Fitting a minibinder to a Kazal-like domain

A tyrosine on a loop is the most distinctive residue of this site, with a broad aromatic ring and a hydroxyl that can form hydrogen bonds. It belongs to the target, a Kazal-like domain-containing protein from Myxococcia, which is paired here with an 82-residue minibinder. All structures and binding changes below are computed predictions, not measurements.

Target sequence: MRHRGLCQDPGQASAGAVGASCGVAGAAKCATGLFCKFPSSARCGATNKPGKCQPRPQACTADYDPVCGCDGKTYANACSAQAAGVSIKSKGGCTAP

Starting binder sequence: QHLSESELIHIIMNDVATIVNTDSEKEARESINTIIDIIRSSRGGLKRKLKRDYRKFIKKAAKEKNAKPERIRLLKEVYKRL

Co-folded model of the target and the binder:
Amino acid sequence: MRHRGLCQDPGQASAGAVGASCGVAGAAKCATGLFCKFPSSARCGATNKPGKCQPRPQACTADYDPVCGCDGKTYANACSAQAAGVSIKSKGGCTAP
Amino acid sequence: QHLSESELIHIIMNDVATIVNTDSEKEARESINTIIDIIRSSRGGLKRKLKRDYRKFIKKAAKEKNAKPERIRLLKEVYKRL
Repeated sequence: MRHRGLCQDPGQASAGAVGASCGVAGAAKCATGLFCKFPSSARCGATNKPGKCQPRPQACTADYDPVCGCDGKTYANACSAQAAGVSIKSKGGCTAP
Repeated sequence: QHLSESELIHIIMNDVATIVNTDSEKEARESINTIIDIIRSSRGGLKRKLKRDYRKFIKKAAKEKNAKPERIRLLKEVYKRL
């Protein structure tokens, strides 16, 4: 009887590596220098859709195009949020509570 | 050691984004003081570039739908004094 993986990707043996699933129950933490990047549809992990481990940018252009990070803080651009290890919740600055 | 031009520009850019969006008066004050310190401690061509980019960021921030108008005014007043 063959078991089906529910949260699998091809890189199962390389947990925490670039492209590995993250940010859901049972997933390993991303390796040093990476961050868990969620697609917008994942709502920063609230929908139980996994993110993927991606490298943190080491340098960013100075383009002012603000985004709301998954930590609830506004970043000047997506690259700045990702360099801080924070995935993007939405385009534009965070809306006030 | 000195922060690079790029690093200083990014600090200013992120501080502008913080100032116009944060609900925290303390965070806004700390961020504006950082911008002031960076530009006033800079000299010559670097200072001119930092002021130019700071003005550019204010203009872009003023177009944000959710940017707080009083924080835009604060940024503009600081620019005039630099």

The binder's first helix lies along the site, where its His10 and Asn14 hydrogen-bond to the target's backbone. Target Tyr64 sits between that helix, the binder's third helix and the binder's loop residue Glu64.

Trial 1. Problem: If the binder carries Thr18Ser, does its predicted binding get stronger? Solution: No, it stays about the same, and the mutation is not kept. Both side chains only graze target Thr74 from the first helix, so threonine's extra methyl seems to matter little.

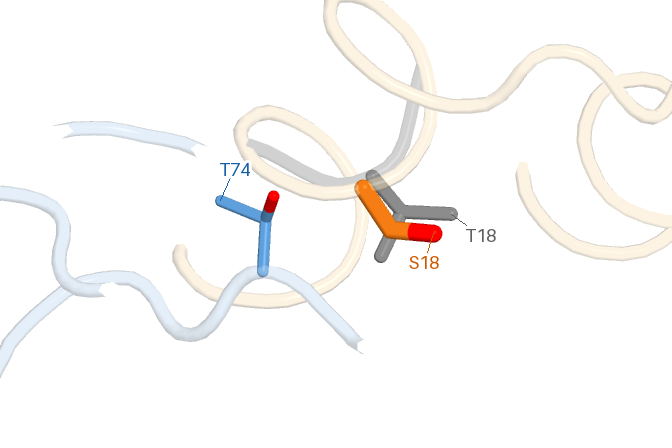
Thr18Ser near target Thr74, with the old side chain in gray, the new one in orange and the target in blue. Throughout, dashed lines are the polar contacts of just the one model drawn; some don't hold up in repeat predictions, and the text doesn't count them.

Trial 2. Problem: Should the Ile9Leu variant bind worse than the best design so far? Solution: Yes, it is predicted to bind worse. Ile9, on the first helix, only brushes target Ala62, yet with leucine the binder cannot be placed reliably. So faint a contact does not explain the loss.

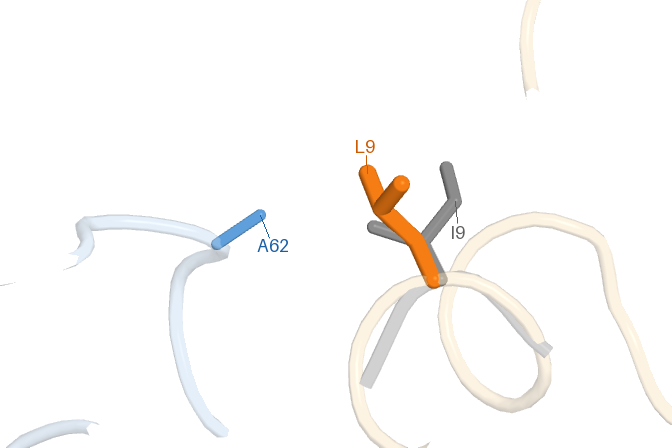
Ile9Leu beside target Ala62.

Trial 3. Problem: Judge the Met13Ala variant: does binding drop? Solution: No, predicted binding holds steady, and methionine stays. From the first helix, Met13 rests against target Ala62, Asp63, Tyr64 and Ala76, whereas alanine hardly reaches Tyr64 and Ala76. Its neighbors may compensate: binder Ile9 settles against target Ala62, and His10 trades a hydrogen bond to target Cys60 for one to Ser80.

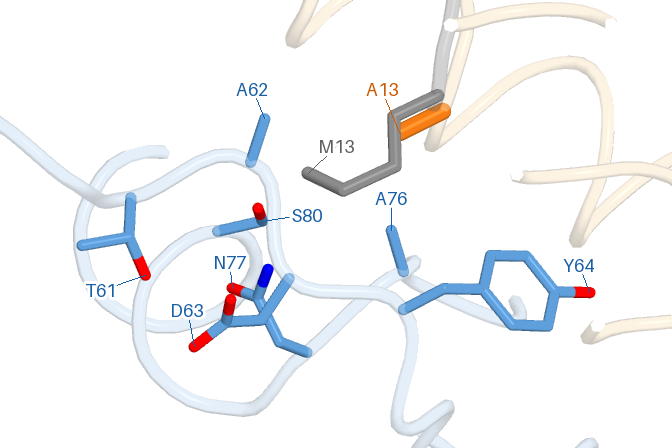
Met13Ala among target Ala62, Asp63, Tyr64 and Ala76.

Trial 4. Problem: Suppose Glu64Arg+Lys68Leu is introduced. What happens to binding? Solution: It is predicted to weaken sharply. In the binder's loop, Glu64 hydrogen-bonds to target Tyr64 and lies against it and Pro66, while Lys68 has no lasting contact. The variant's placement is uncertain. A longer, oppositely charged side chain at 64 is a plausible cause, but neither mutation is tested alone.

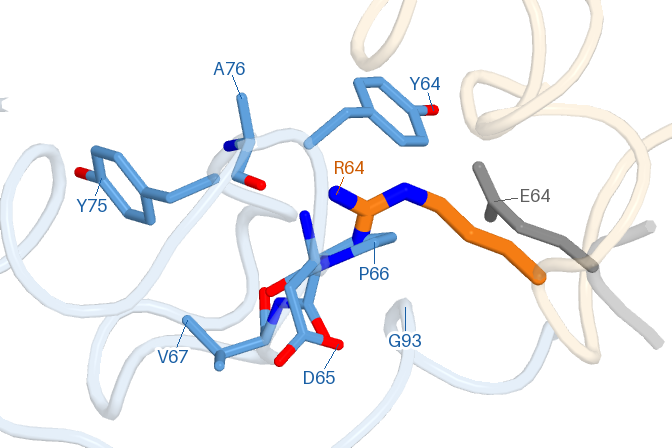
Glu64Arg overlaid on the earlier design's pose, near target Tyr64, Asp65 and Pro66.

Trial 5. Problem: Is Lys60Thr worth keeping for binding? Solution: No, predicted binding declines. Either residue meets target Tyr64 from the third helix, but binder Glu64 now loses its hydrogen bond and packing with that tyrosine. A new bond from binder Asn66 to the backbone of target Gly93 apparently falls short of compensating.

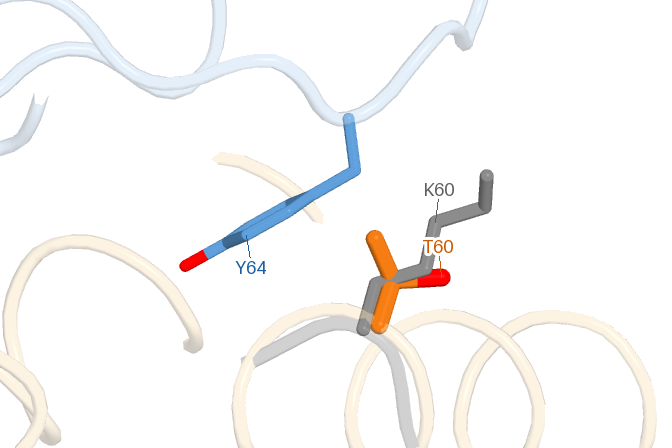
Lys60Thr beside target Tyr64.

Trial 6. Problem: With His10Tyr+Ala61Trp, does binding get stronger? Solution: No, it is predicted to weaken greatly. Binder His10 hydrogen-bonds to the backbone of target Cys60 and Thr61, and Ala61, on the third helix, sits against target Tyr64. No convincing complex emerges with the larger rings, either of which may crowd the interface.

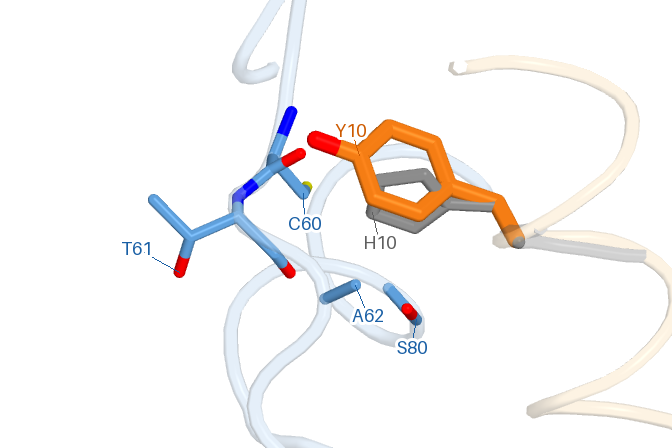
His10Tyr overlaid on the earlier pose, near target Cys60, Thr61 and Ala62.

Trial 7. Problem: Should His10Trp+Glu64Leu bind worse than the best design so far? Solution: Yes, far worse in the prediction, with no dependable placement. Both replaced residues make hydrogen bonds, His10 to the target's backbone and Glu64 to target Tyr64. Losing those bonds or adding tryptophan's bulk could be responsible.

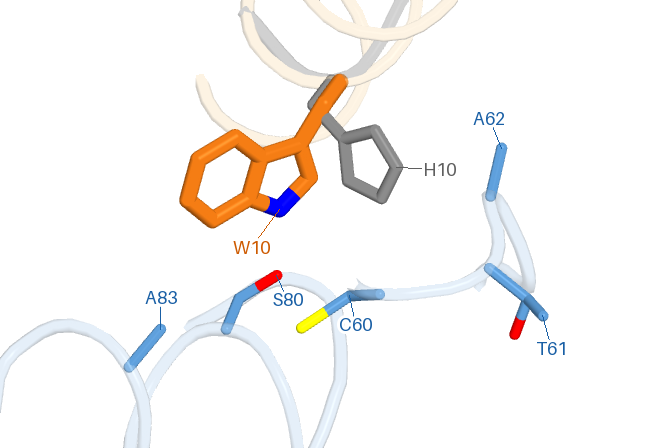
His10Trp overlaid on the earlier pose, near target Cys60, Thr61 and Ser80.

Trial 8. Problem: Judge Asn14Asp+Ala61Glu: does binding drop? Solution: Yes, predicted binding drops steeply, and the binder's position becomes unclear. Aspartate lacks the hydrogen-bond donor that Asn14 can offer the backbone of target Ala76, while glutamate puts a charge where alanine meets target Tyr64. Either change could hurt.

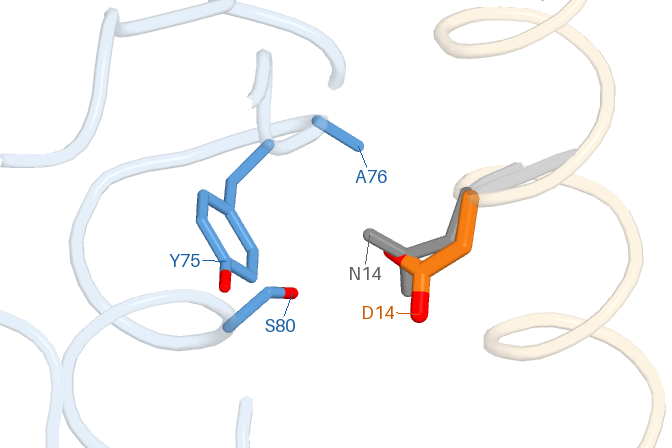
Asn14Asp overlaid on the earlier pose, near target Tyr75, Ala76 and Ser80.

Trial 9. Problem: Suppose the binder takes on Asn66Trp. What happens? Solution: Binding is expected to weaken greatly. This loop asparagine only skims target Gly93 and Thr95, and the variant has no trustworthy fit. Tryptophan may lack room, though the contacts do not establish that.

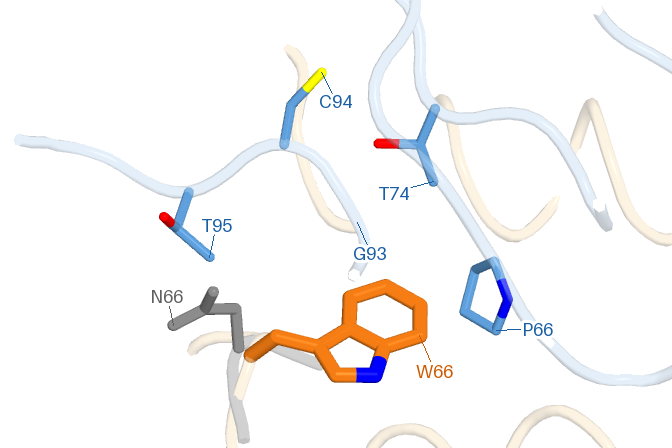
Asn66Trp near target Gly93, Cys94 and Thr95.

Trial 10. Problem: Is Asn14Val worth adopting? Solution: No, predicted binding declines severely, leaving the complex poorly defined. Valine's side chain cannot reproduce asparagine's hydrogen bond to the backbone of target Ala76. Because this mutation comes alone, it is more direct evidence that the amide matters.

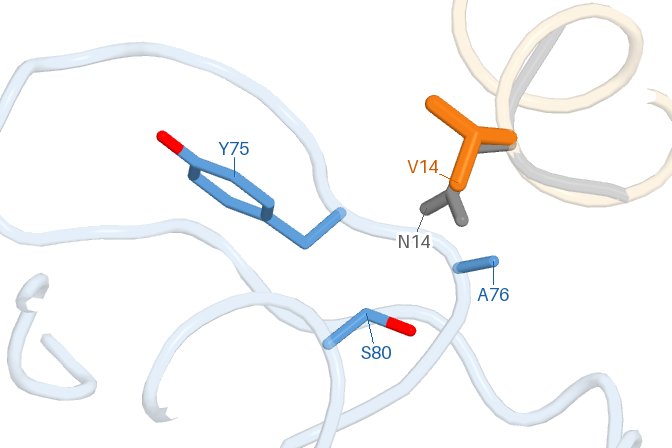
Asn14Val overlaid on the earlier pose, near target Tyr75, Ala76 and Ser80.

Trial 11. Problem: If the binder carries Thr18Gln, does predicted binding get stronger? Solution: Yes, it does, and this becomes the best design so far. Threonine lightly touches target Thr74, while glutamine also reaches Lys73. Extra length may help where serine changes little, although such light contacts are only a partial explanation.

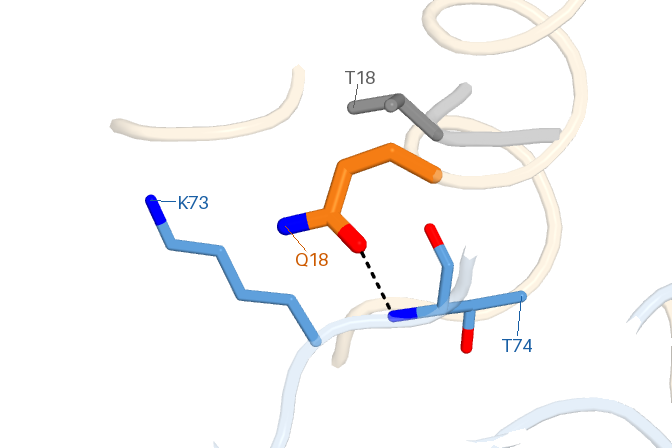
Thr18Gln beside target Lys73 and Thr74.

Trial 12. Problem: Should Glu27His+Ala61Arg bind worse than the best design so far? Solution: Yes, it is predicted to bind far worse, and its placement is unreliable. Glu27, on the second helix, just reaches target Lys73, so histidine may forfeit a charge attraction. Arginine may also be too large or polar for alanine's spot against target Tyr64.

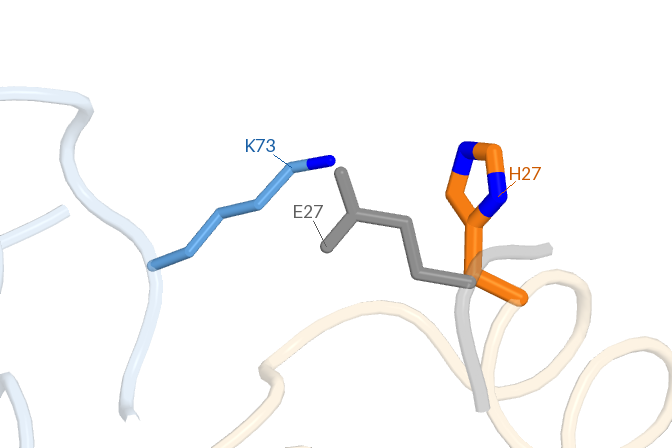
Glu27His overlaid on the earlier pose, near target Lys73.

Trial 13. Problem: Judge Ala61Val: does binding drop? Solution: No, predicted binding climbs, and valine is carried forward with Gln18. Like alanine, it leans on target Tyr64. Binder Asn14 gains contact with target Tyr75 and a hydrogen bond to the Ser80 backbone, while binder His10 exchanges target Thr61 and Ala62 for Ala59. A modest increase in nonpolar bulk seems to seat the binder better.

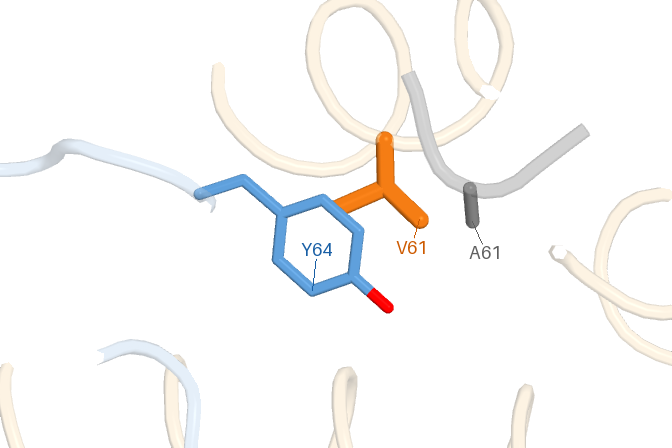
Ala61Val beside target Tyr64.

Trial 14. Problem: Suppose Glu64Asp is introduced. What happens to binding? Solution: It is predicted to improve, and the mutation is kept. By now binder Glu64 touches target Tyr64 without a hydrogen bond. The shorter aspartate preserves that contact and the negative charge, while binder Lys60 leaves the ring. These contacts do not explain the gain.

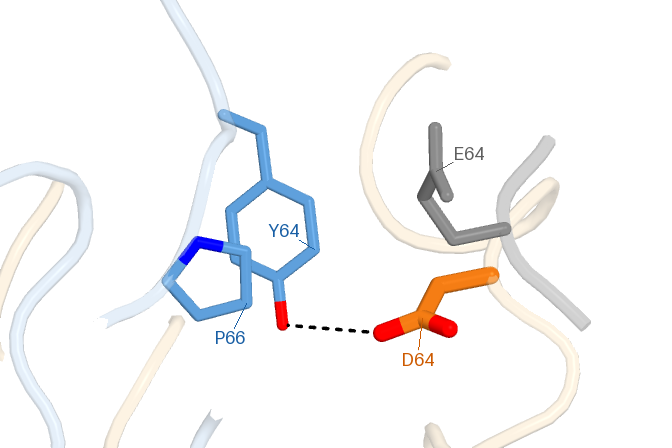
Glu64Asp near target Tyr64 and Pro66.

Trial 15. Problem: Is Asn21Ala worth keeping? Solution: Not especially; predicted binding barely changes, so asparagine stays. Alanine retains this first-helix position's contact with target Thr74 but gives up a hydrogen bond to target Tyr64, which therefore looks dispensable.

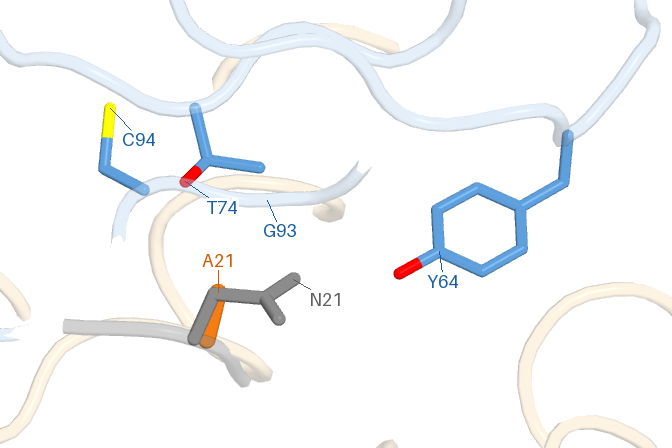
Asn21Ala near target Tyr64 and Thr74.

Trial 16. Problem: If the binder carries Glu7Gln+His10Ile, does binding get stronger? Solution: Yes, it is predicted to strengthen, and both first-helix mutations are kept. Glu7 has no stable partner, whereas glutamine hydrogen-bonds to target Gln58. Isoleucine loses histidine's bond to the target Cys60 backbone but keeps contact with Ala59 and Cys60 and adds Ser80 and Ala83. That largely nonpolar patch plausibly suits it, though either mutation could supply the gain.

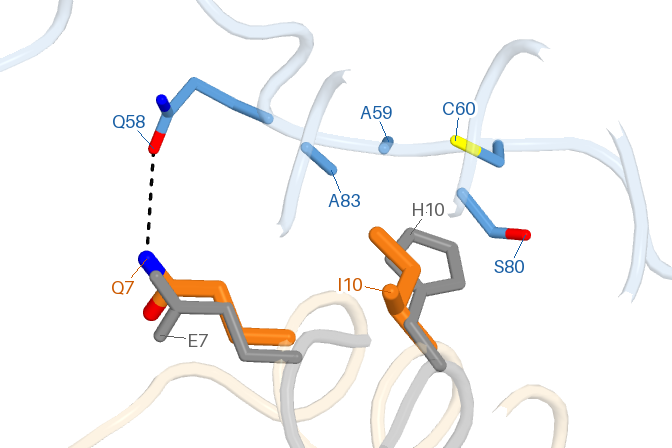
Glu7Gln+His10Ile with target Gln58, Ala59, Cys60, Ser80 and Ala83.

Trial 17. Problem: Should Ser6Glu+Ile10Gln bind worse than the best design so far? Solution: Yes, its computed binding is weaker. On the first helix, Ser6 nestles against target Ala59, whereas glutamate only grazes Cys60. Gln10 meets isoleucine's patch loosely, and binder Gln7 loses its bond to target Gln58. This end of the helix appears to loosen, through either mutation or both.

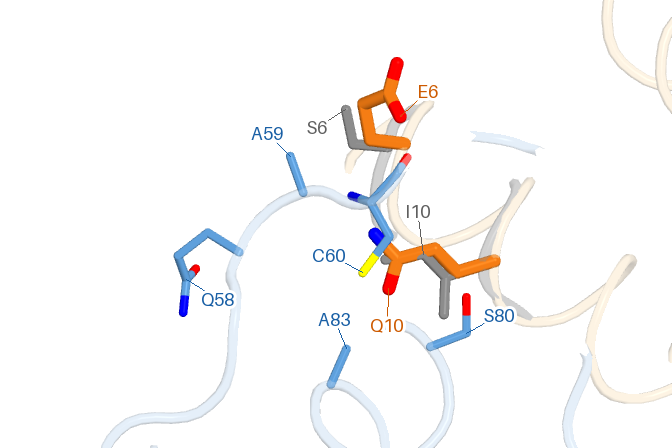
Ser6Glu+Ile10Gln with target Gln58, Ala59, Cys60, Ser80 and Ala83.

Trial 18. Problem: Judge Ala17Ile: does binding drop? Solution: Yes, predicted binding drops heavily. From the first helix, Ala17 fits against target Thr74, Tyr75 and Ala76, and isoleucine adds Tyr64. However, binder Asn14 loses its bond to target Ala76 and its packing with Ser80, and binder Gln18 no longer rests against target Lys73. The larger side chain probably wedges the helix away.

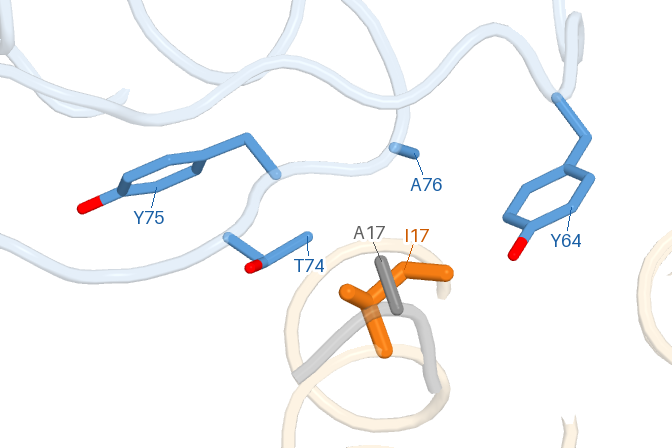
Ala17Ile among target Tyr64, Thr74, Tyr75 and Ala76.

The best design overall carries Glu7Gln+His10Ile+Thr18Gln+Ala61Val+Glu64Asp. It is predicted to bind far better than the starting design, with a confidently modelled interface.

Final binder sequence: QHLSESQLIIIIMNDVAQIVNTDSEKEARESINTIIDIIRSSRGGLKRKLKRDYRKFIKKVAKDKNAKPERIRLLKEVYKRL

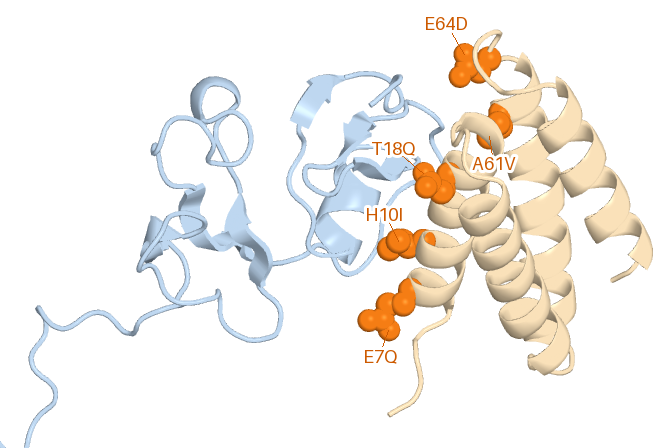
The final complex, with the target in pale blue, the binder in pale orange and the mutated side chains as orange spheres.

So what does this target want? Along the binder's first helix, the predictions favor asparagine at 14, bonding to the backbone of target Ala76 and Ser80, and a small residue at 17. They favor glutamine at 18, which in the final model lies against target Lys73 and bonds to the Thr74 backbone. Gln7 and Ile10 are favored as a pair, with the amide facing target Gln58 and the nonpolar side chain covering the patch around Ala59 and Ala83.

Around target Tyr64, the predictions favor a compact nonpolar valine at binder position 61 and a short acidic residue at 64, alongside the untested Phe57. Lysine, which ends up bonded to the backbone of target Ala62, fares better than threonine at 60. Binder positions 13 and 21 tolerate alanine. The predictions argue against valine at 14, extra bulk at 17, tryptophan at 66 and leucine at 9. Large aromatics at 10, bulky or charged residues at 61, and arginine or leucine at 64 also look risky, though that evidence comes only from paired mutations.